# Editing a minibinder against a BRCT domain-containing protein

The starting design, an 81-residue minibinder, lay against a BRCT domain-containing protein from Planctomycetota. Its second strand paired with a target strand, while its first strand, a loop and its first helix covered the surface on either side.

Target sequence: MKRKKTYGFSVVLTARSLSAEECDALYEAGCDDGTIVTRNRVTFIAFDRKAESLEQAIRSATANVRAAGFEIVRVEMPALV

Starting design: SKGRRIMPVILADGTIFLFVVGLGQSLERLYNMLERIRRLIEHYRRTLTPEDFQRALAQFEEVRRYVERVIPEKKRLLAAQ

The predicted pose of the binder on its target:
């Protein structure tokens, strides 16, 4: 049996703000374990992602974000508030 | 509609959190959102002025209360299978 841990990290988007419809798209694509944050005209998703490894957590989260139609600038550790 | 609610928390410095809450989320993710809210409250209690913290707290608590209402509704839906 493989153990999963919760990993905190942020995925920074190229978008500077999100509409309600865009937030829904992120949720629909699997980003419902993330909090959408806009600070200083930067938008990021702060994830608490349960996965087998940090690599798997980041890979799956970035895949979810891209599937929702968003481009990623970078991933930051740890998840920022 | 989609049965989701987007709830903002707006901080004095212009930071905006968007919480997406709905029956489409698993119970695990709803509980994880409560824990995320708890961590944010703890963080901002230490880092904001008392006045700014009280304004942020009221908003975080509104989200927390809504999530706490969604959880029993989700449990009822799962039990009705």
């Amino acid at each position: 049996m493989k153990r999963k841990k919760t990993y905190g990290f942020s995925v920074v988007l190229t978008a500077r703000s999100l509409s309600a419809e865009e937030c829904d798209a992120l949720y629909e694509a699997g980003c419902d374990d993330g909090t959408i944050v806009t600070r200083n005209r930067v938008t990021f998703i702060a994830f608490d992602r349960k996965a087998e490894s940090l690599e798997q957590a980041i890979r799956s989260a970035t895949a979810n974000v891209r599937a929702a139609g968003f481009e990623i600038v970078r991933v930051e550790m740890p998840a920022l508030v | 509609s989609k049965g989701r609610r987007i709830m903002p928390v707006i901080l004095a410095d212009g930071t905006i959190f968007l919480f997406v809450v709905g029956l489409g989320q698993s119970l695990e993710r709803l509980y994880n959102m409560l824990e995320r809210i708890r961590r944010l409250i703890e963080h901002y209690r230490r880092t904001l002025t008392p006045e700014d913290f009280q304004r942020a707290l009221a908003q975080f608590e509104e989200v927390r209360r809504y999530v706490e209402r969604v959880i029993p509704e989700k449990k009822r839906l799962l039990a009705a299978q």

Every structure and binding outcome described here was computed, and none was measured. Each mutant was made from the parent, the best design up to that point. Residues belong to the binder unless marked as the target's.

## The strands and the helix beside them

The first mutant combined Thr15→Val and Phe19→Ser in the second strand. Thr15 had hydrogen-bonded to target Arg39, and Phe19 had rested on target Thr35. Relative to the parent, the pair seemed to strongly disfavor complex formation in the model. No reliable pose emerged. Losing a hydroxyl, an aromatic ring or both may have unsettled the strand.

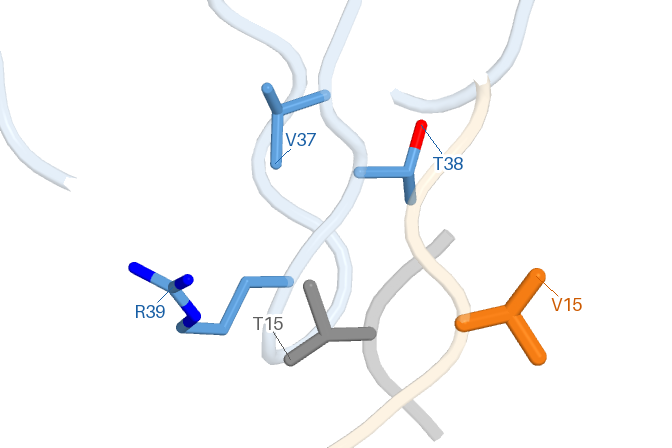
Thr15→Val, laid onto the parent's pose near target Val37, Thr38 and Arg39, with the old side chain gray, the new one orange and target residues blue. Throughout, dashed lines are the polar contacts of just the one model drawn; the text follows the consensus of the predictions, so the two can differ.

Leu40→Trp replaced a first-helix residue that only grazed target Val81. This mutant was predicted to bind more strongly than the parent. Trp40 reached target Thr35, which Phe17 relinquished, while Asn32 and Arg36 gained contacts around target Asp48. The large indole probably filled space that leucine could not. The edit was kept.

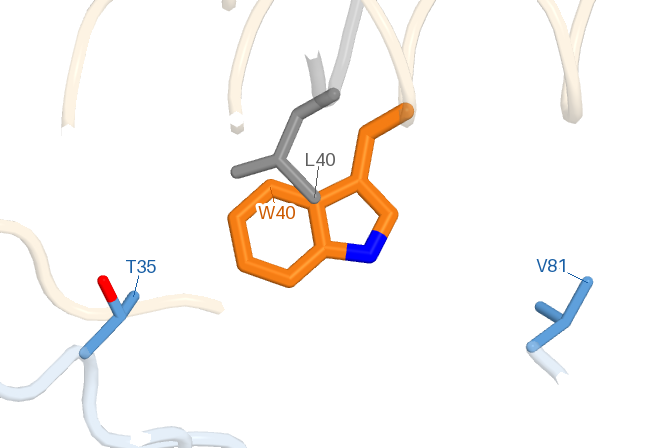
Leu40→Trp with target Thr35 and Val81.

Arg4→His and Ile16→Val altered both strands. Arg4 had formed salt bridges with target Asp24 and Glu28 and leaned on target Tyr27; Ile16 had paired backbones with target Thr38. Computationally, the mutant bound favorably compared with the parent. His4 traded the salt bridges for a hydrogen bond to target Asp24, still touching the tyrosine, and Val16 preserved the pairing. The contacts did not explain the gain. Both edits were carried forward.

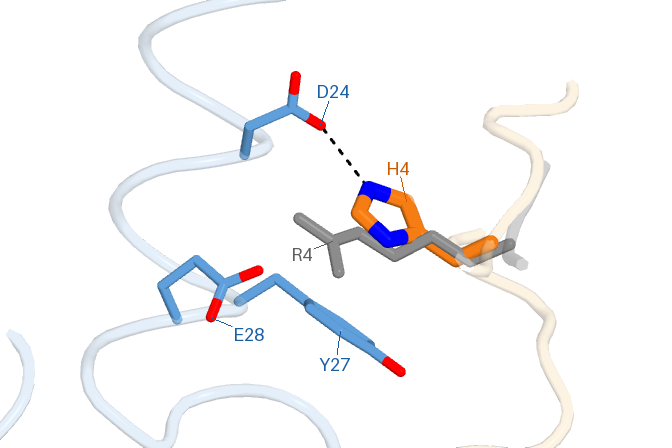
Arg4→His with target Asp24, Tyr27 and Glu28.

Val20→Ile enlarged a second-strand residue lying against target Tyr27. It was predicted to make a better binder than the parent. Ile20 also reached target Cys23, suggesting that the extra carbon improved a hydrophobic fit. This mutant became the parent.

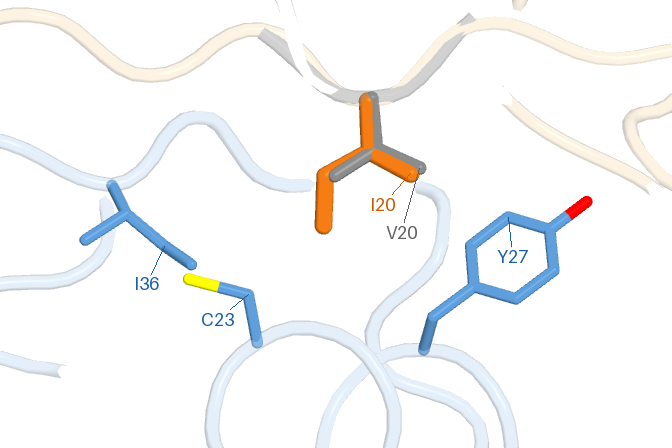
Val20→Ile with target Cys23, Tyr27 and Ile36.

## The loop and its neighbors

Gln25→Ile changed a loop residue that touched target Tyr27 and Asp32 and hydrogen-bonded to the aspartate's backbone. Binding was expected to be weaker than the parent's. Ile25 retained only the tyrosine, and Arg29 lost a salt bridge to target Asp48, although Trp40 gained target Val81. The missing amide was a likely cause.

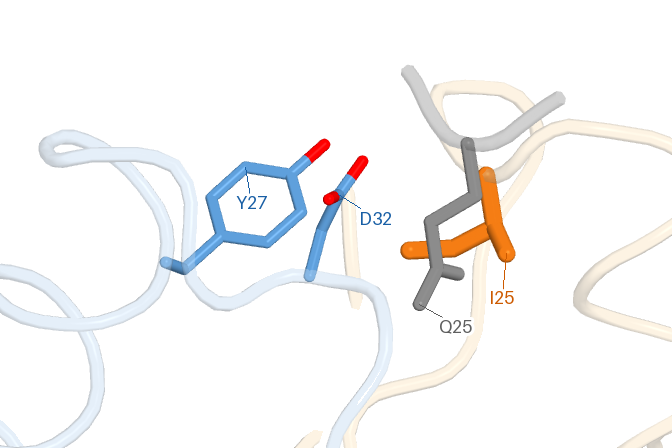
Gln25→Ile with target Tyr27 and Asp32.

Gly24→Asp added a side chain where the loop merely brushed target Tyr27 and Asp32. The edit seemed to leave modelled complex formation about as it was. The new aspartate touched and hydrogen-bonded to the tyrosine, but Gln25 packed less against target Asp32, perhaps cancelling the gain. The parent stayed.

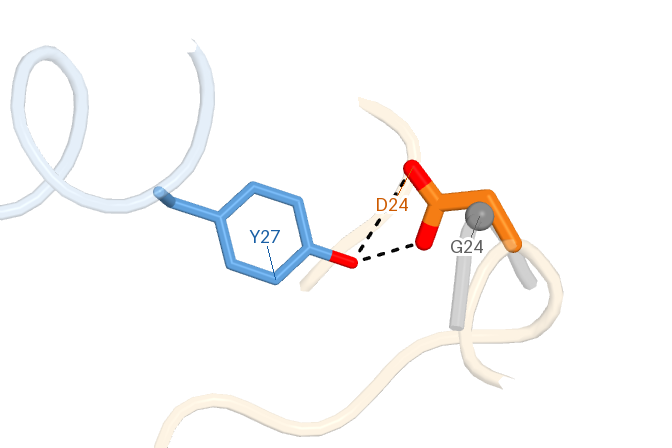
Gly24→Asp with target Tyr27.

Ile20→Asp came with Arg29→His. Ile20 had contacted target Cys23 and Tyr27, while Arg29, in the helix, had hydrogen-bonded to target Asp32, Gly34 and Thr35 and paired with target Asp48. The mutant was predicted to bind far less strongly than the parent. It had no dependable pose. A charge in the hydrophobic patch was a plausible cause, though the histidine may have contributed.

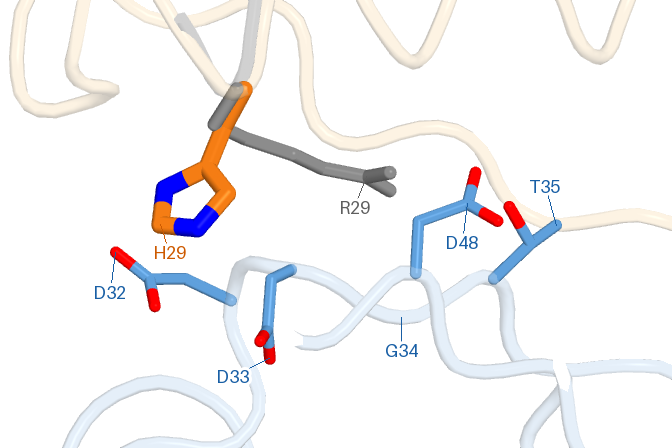
Arg29→His with target Asp32, Asp33, Gly34, Thr35 and Asp48.

Glu28→Thr shortened a helix residue salt-bridged to target Lys50. Computationally, the mutant bound comparably to the parent, which was retained. Thr28 scarcely reached target Thr6 or Lys50, and Arg36 lost some contacts. The salt bridge apparently added little, perhaps because water competed for its charges.

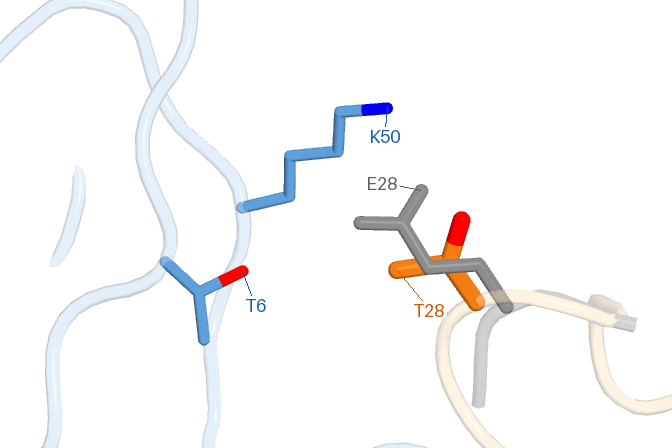
Glu28→Thr with target Thr6 and Lys50.

Leu18→Ala trimmed a strand residue that met target Ile36 through both backbone and side chain. The edit was predicted to leave binding essentially unchanged and was not kept. Ala18 lost the packing but preserved the backbone pairing, which was presumably the more important contact.

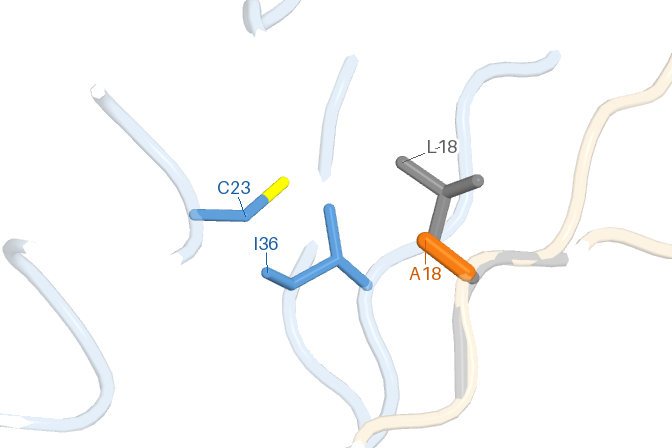
Leu18→Ala with target Cys23 and Ile36.

## The helix face and the loop before it

Glu28→Met was paired with Arg36→His. Glu28 had bridged to target Lys50; Arg36 had bridged to target Asp48 and hydrogen-bonded to the backbone of target Phe47. Expected binding was weaker than the parent's. Both replacements touched their charged partners, but the polar bonds were gone. Since threonine had been tolerated at 28, losing the arginine was the likelier cause.

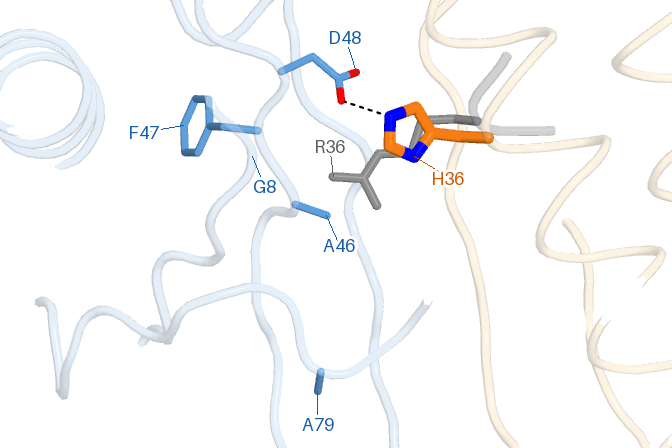
Arg36→His with target Gly8, Ala46, Phe47, Asp48 and Ala79.

Asn32→Asp and Arg36→Lys changed two helix residues that both contacted target Asp48. Relative to the parent, they seemed to disfavor complex formation in the model. Lys36 preserved the salt bridge but not the bond to target Phe47, and the binder's new Asp32 hardly touched the target. Repulsion between aspartates, the loss of arginine's branched hydrogen-bonding group, or both could have been responsible.

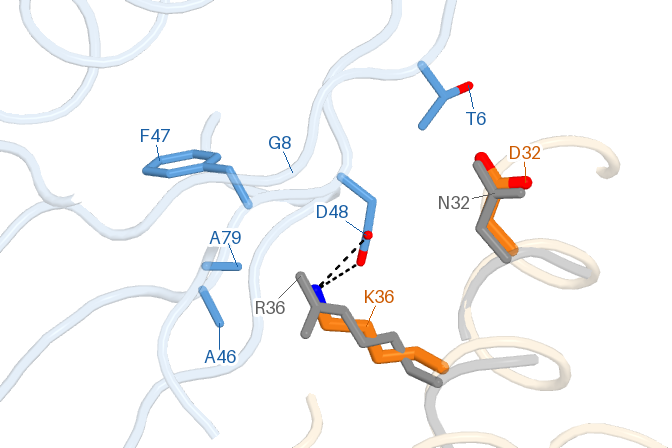
Arg36→Lys and Asn32→Asp with target Thr6, Gly8, Ala46, Phe47, Asp48 and Ala79.

Gly24→Leu and Glu28→Pro replaced the glycine near target Tyr27 and the partner of target Lys50. This mutant was predicted to bind much less strongly than the parent. Leu24 lay against the tyrosine, whereas Pro28 made no lasting contact. Proline, lacking a backbone NH, may have distorted the helix, although the leucine could not be excluded.

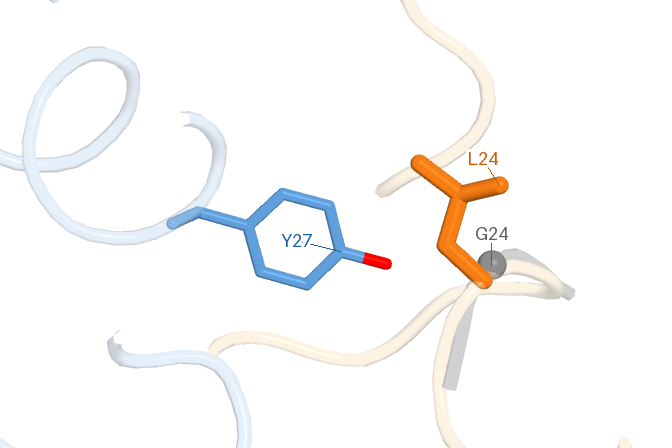
Gly24→Leu with target Tyr27.

## The edges of the interface

His4→Phe exchanged the first-strand ring that touched target Asp24 and Tyr27 and hydrogen-bonded to the aspartate. Computationally, the mutant bound unfavorably compared with the parent. Phe4 touched both residues, and Trp40 gained target Val81, but the hydrogen bond disappeared. The target's carboxylate probably needed a polar partner.

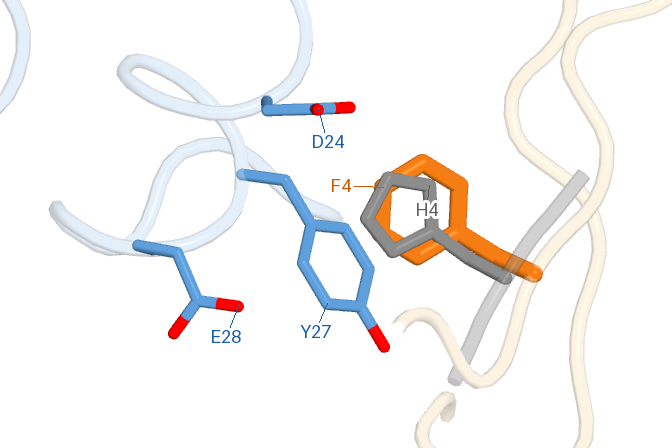
His4→Phe with target Asp24, Tyr27 and Glu28.

Gln25→Met revisited the loop residue touching target Tyr27 and bonded to the backbone of target Asp32. It was predicted to make a poorer binder than the parent. Met25 only skimmed both residues. Methionine has roughly glutamine's length, so this again pointed to the amide.

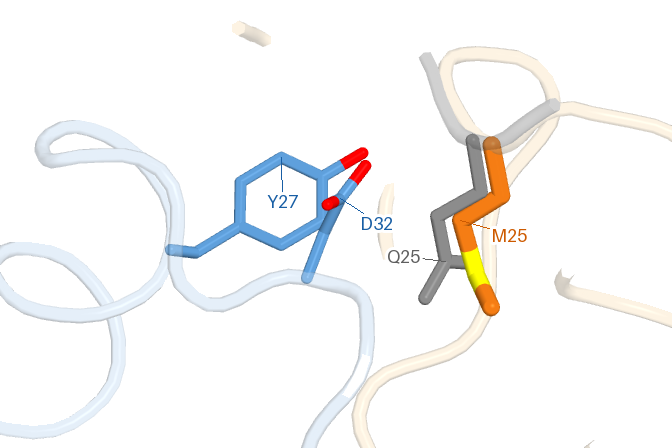
Gln25→Met with target Tyr27 and Asp32.

His43→Val changed a helix residue resting on target Val81. Binding was expected to be on par with that of the parent, which stayed. Val43 made the same contact, suggesting that simple packing sufficed here.

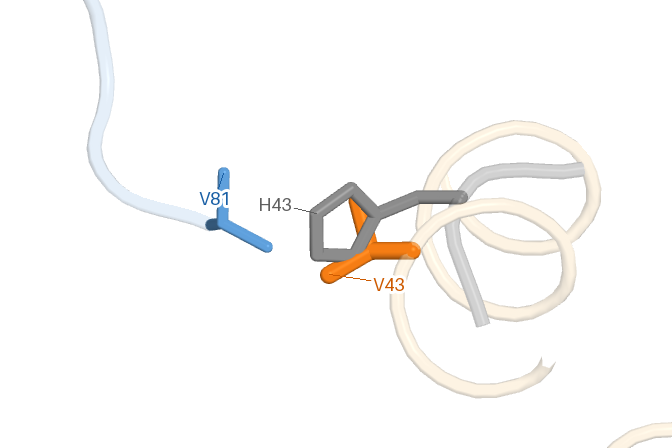
His43→Val with target Val81.

## The second strand and its surroundings

Leu18→Lys was combined with Arg29→Val. Leu18 had lain against target Ile36, and Arg29 had made its polar network with target Asp32 through Thr35 and Asp48. Relative to the parent, the pair seemed to favor complex formation in the model. Lys18 kept the strand pairing and added a hydrogen bond to the backbone of target Leu18. Val29 touched only target Asp33, while Trp40 gained target Val37 and Val81. The new bond or closer tryptophan packing may have outweighed the lost network, but neither edit was tested alone. Both were kept.

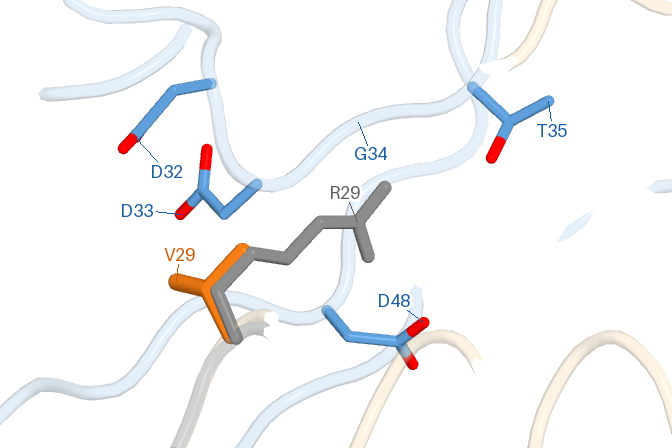
Arg29→Val with target Asp32, Asp33, Gly34, Thr35 and Asp48.

Thr15→Tyr and Ile20→Phe enlarged strand residues that touched target Arg39 and Tyr27, respectively. The mutant was predicted to bind about as strongly as the parent and was not adopted. Tyr15 added target Val37, Phe44 and Leu80, and Phe20 added target Cys23 and Ile36. However, Ile6 lost target Ala20 and Trp40 lost target Val37, so the bulk may simply have redistributed the packing.

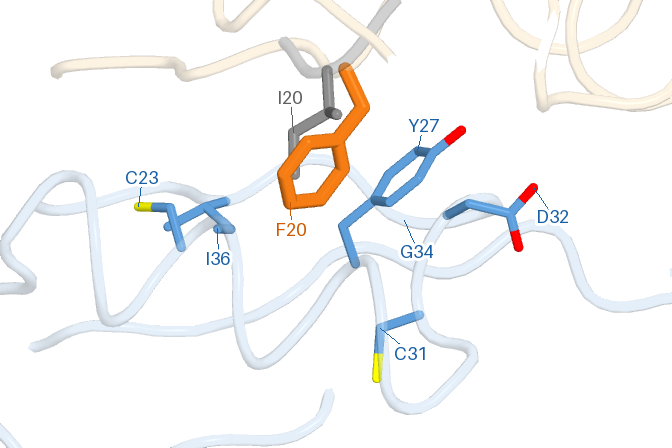
Ile20→Phe with target Cys23, Tyr27, Cys31, Asp32, Gly34 and Ile36.

His4→Arg came with Tyr44→Leu. His4 had hydrogen-bonded to target Asp24, while Tyr44, in the helix, lay at the fringe of target Arg39 and Val81. Computationally, the mutant bound comparably to the parent, which stayed. Arg4 restored the salt bridges to target Asp24 and Glu28, Leu44 made no stable contact, and Trp40 lost target Val37. Either hydrogen-bond donor appeared workable at position 4.

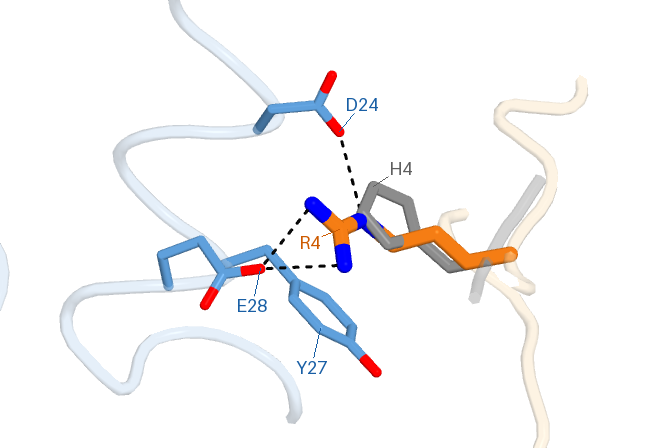
His4→Arg with target Asp24, Tyr27 and Glu28.

## What the target favors

The best design carried Arg4→His, Ile16→Val, Leu18→Lys, Val20→Ile, Arg29→Val and Leu40→Trp. It had a confidently modelled interface and was predicted to bind far better than the start.

Final design: SKGHRIMPVILADGTVFKFIVGLGQSLEVLYNMLERIRRWIEHYRRTLTPEDFQRALAQFEEVRRYVERVIPEKKRLLAAQ

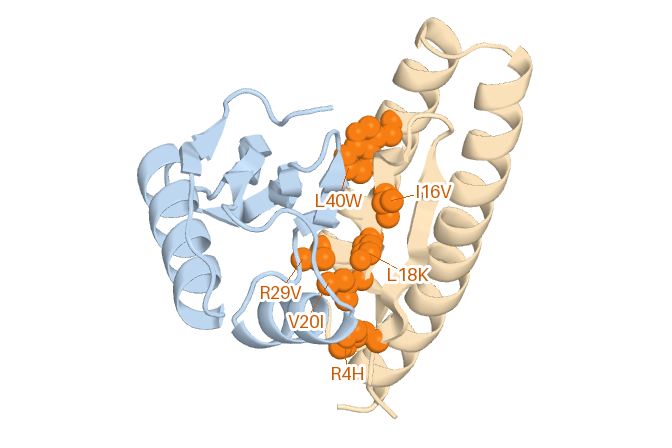
The final complex, with the target pale blue, the binder pale orange and side chains that differ from the start as orange spheres.

The predictions favored a strand paired through positions 16 and 18 with target Thr38 and Ile36, flanked by hydrophobic packing: isoleucine at 20 against target Tyr27, and tryptophan at 40 over target Thr35, Val37, Ala46 and Val81. They also favored hydrogen-bond donors facing the target's aspartates: histidine or arginine at 4 for Asp24, glutamine at 25 for the backbone of Asp32, and probably arginine at 36 for Asp48. Positions 18, 24, 28 and 43 each tolerated a substitution, and extra contacts alone did not ensure a gain.

The predictions argued against hydrophobic replacements at 4 and 25. Aspartate at 20 or 32, proline at 28, and valine at 15 with serine at 19 also looked unwise, although that evidence came only from paired edits.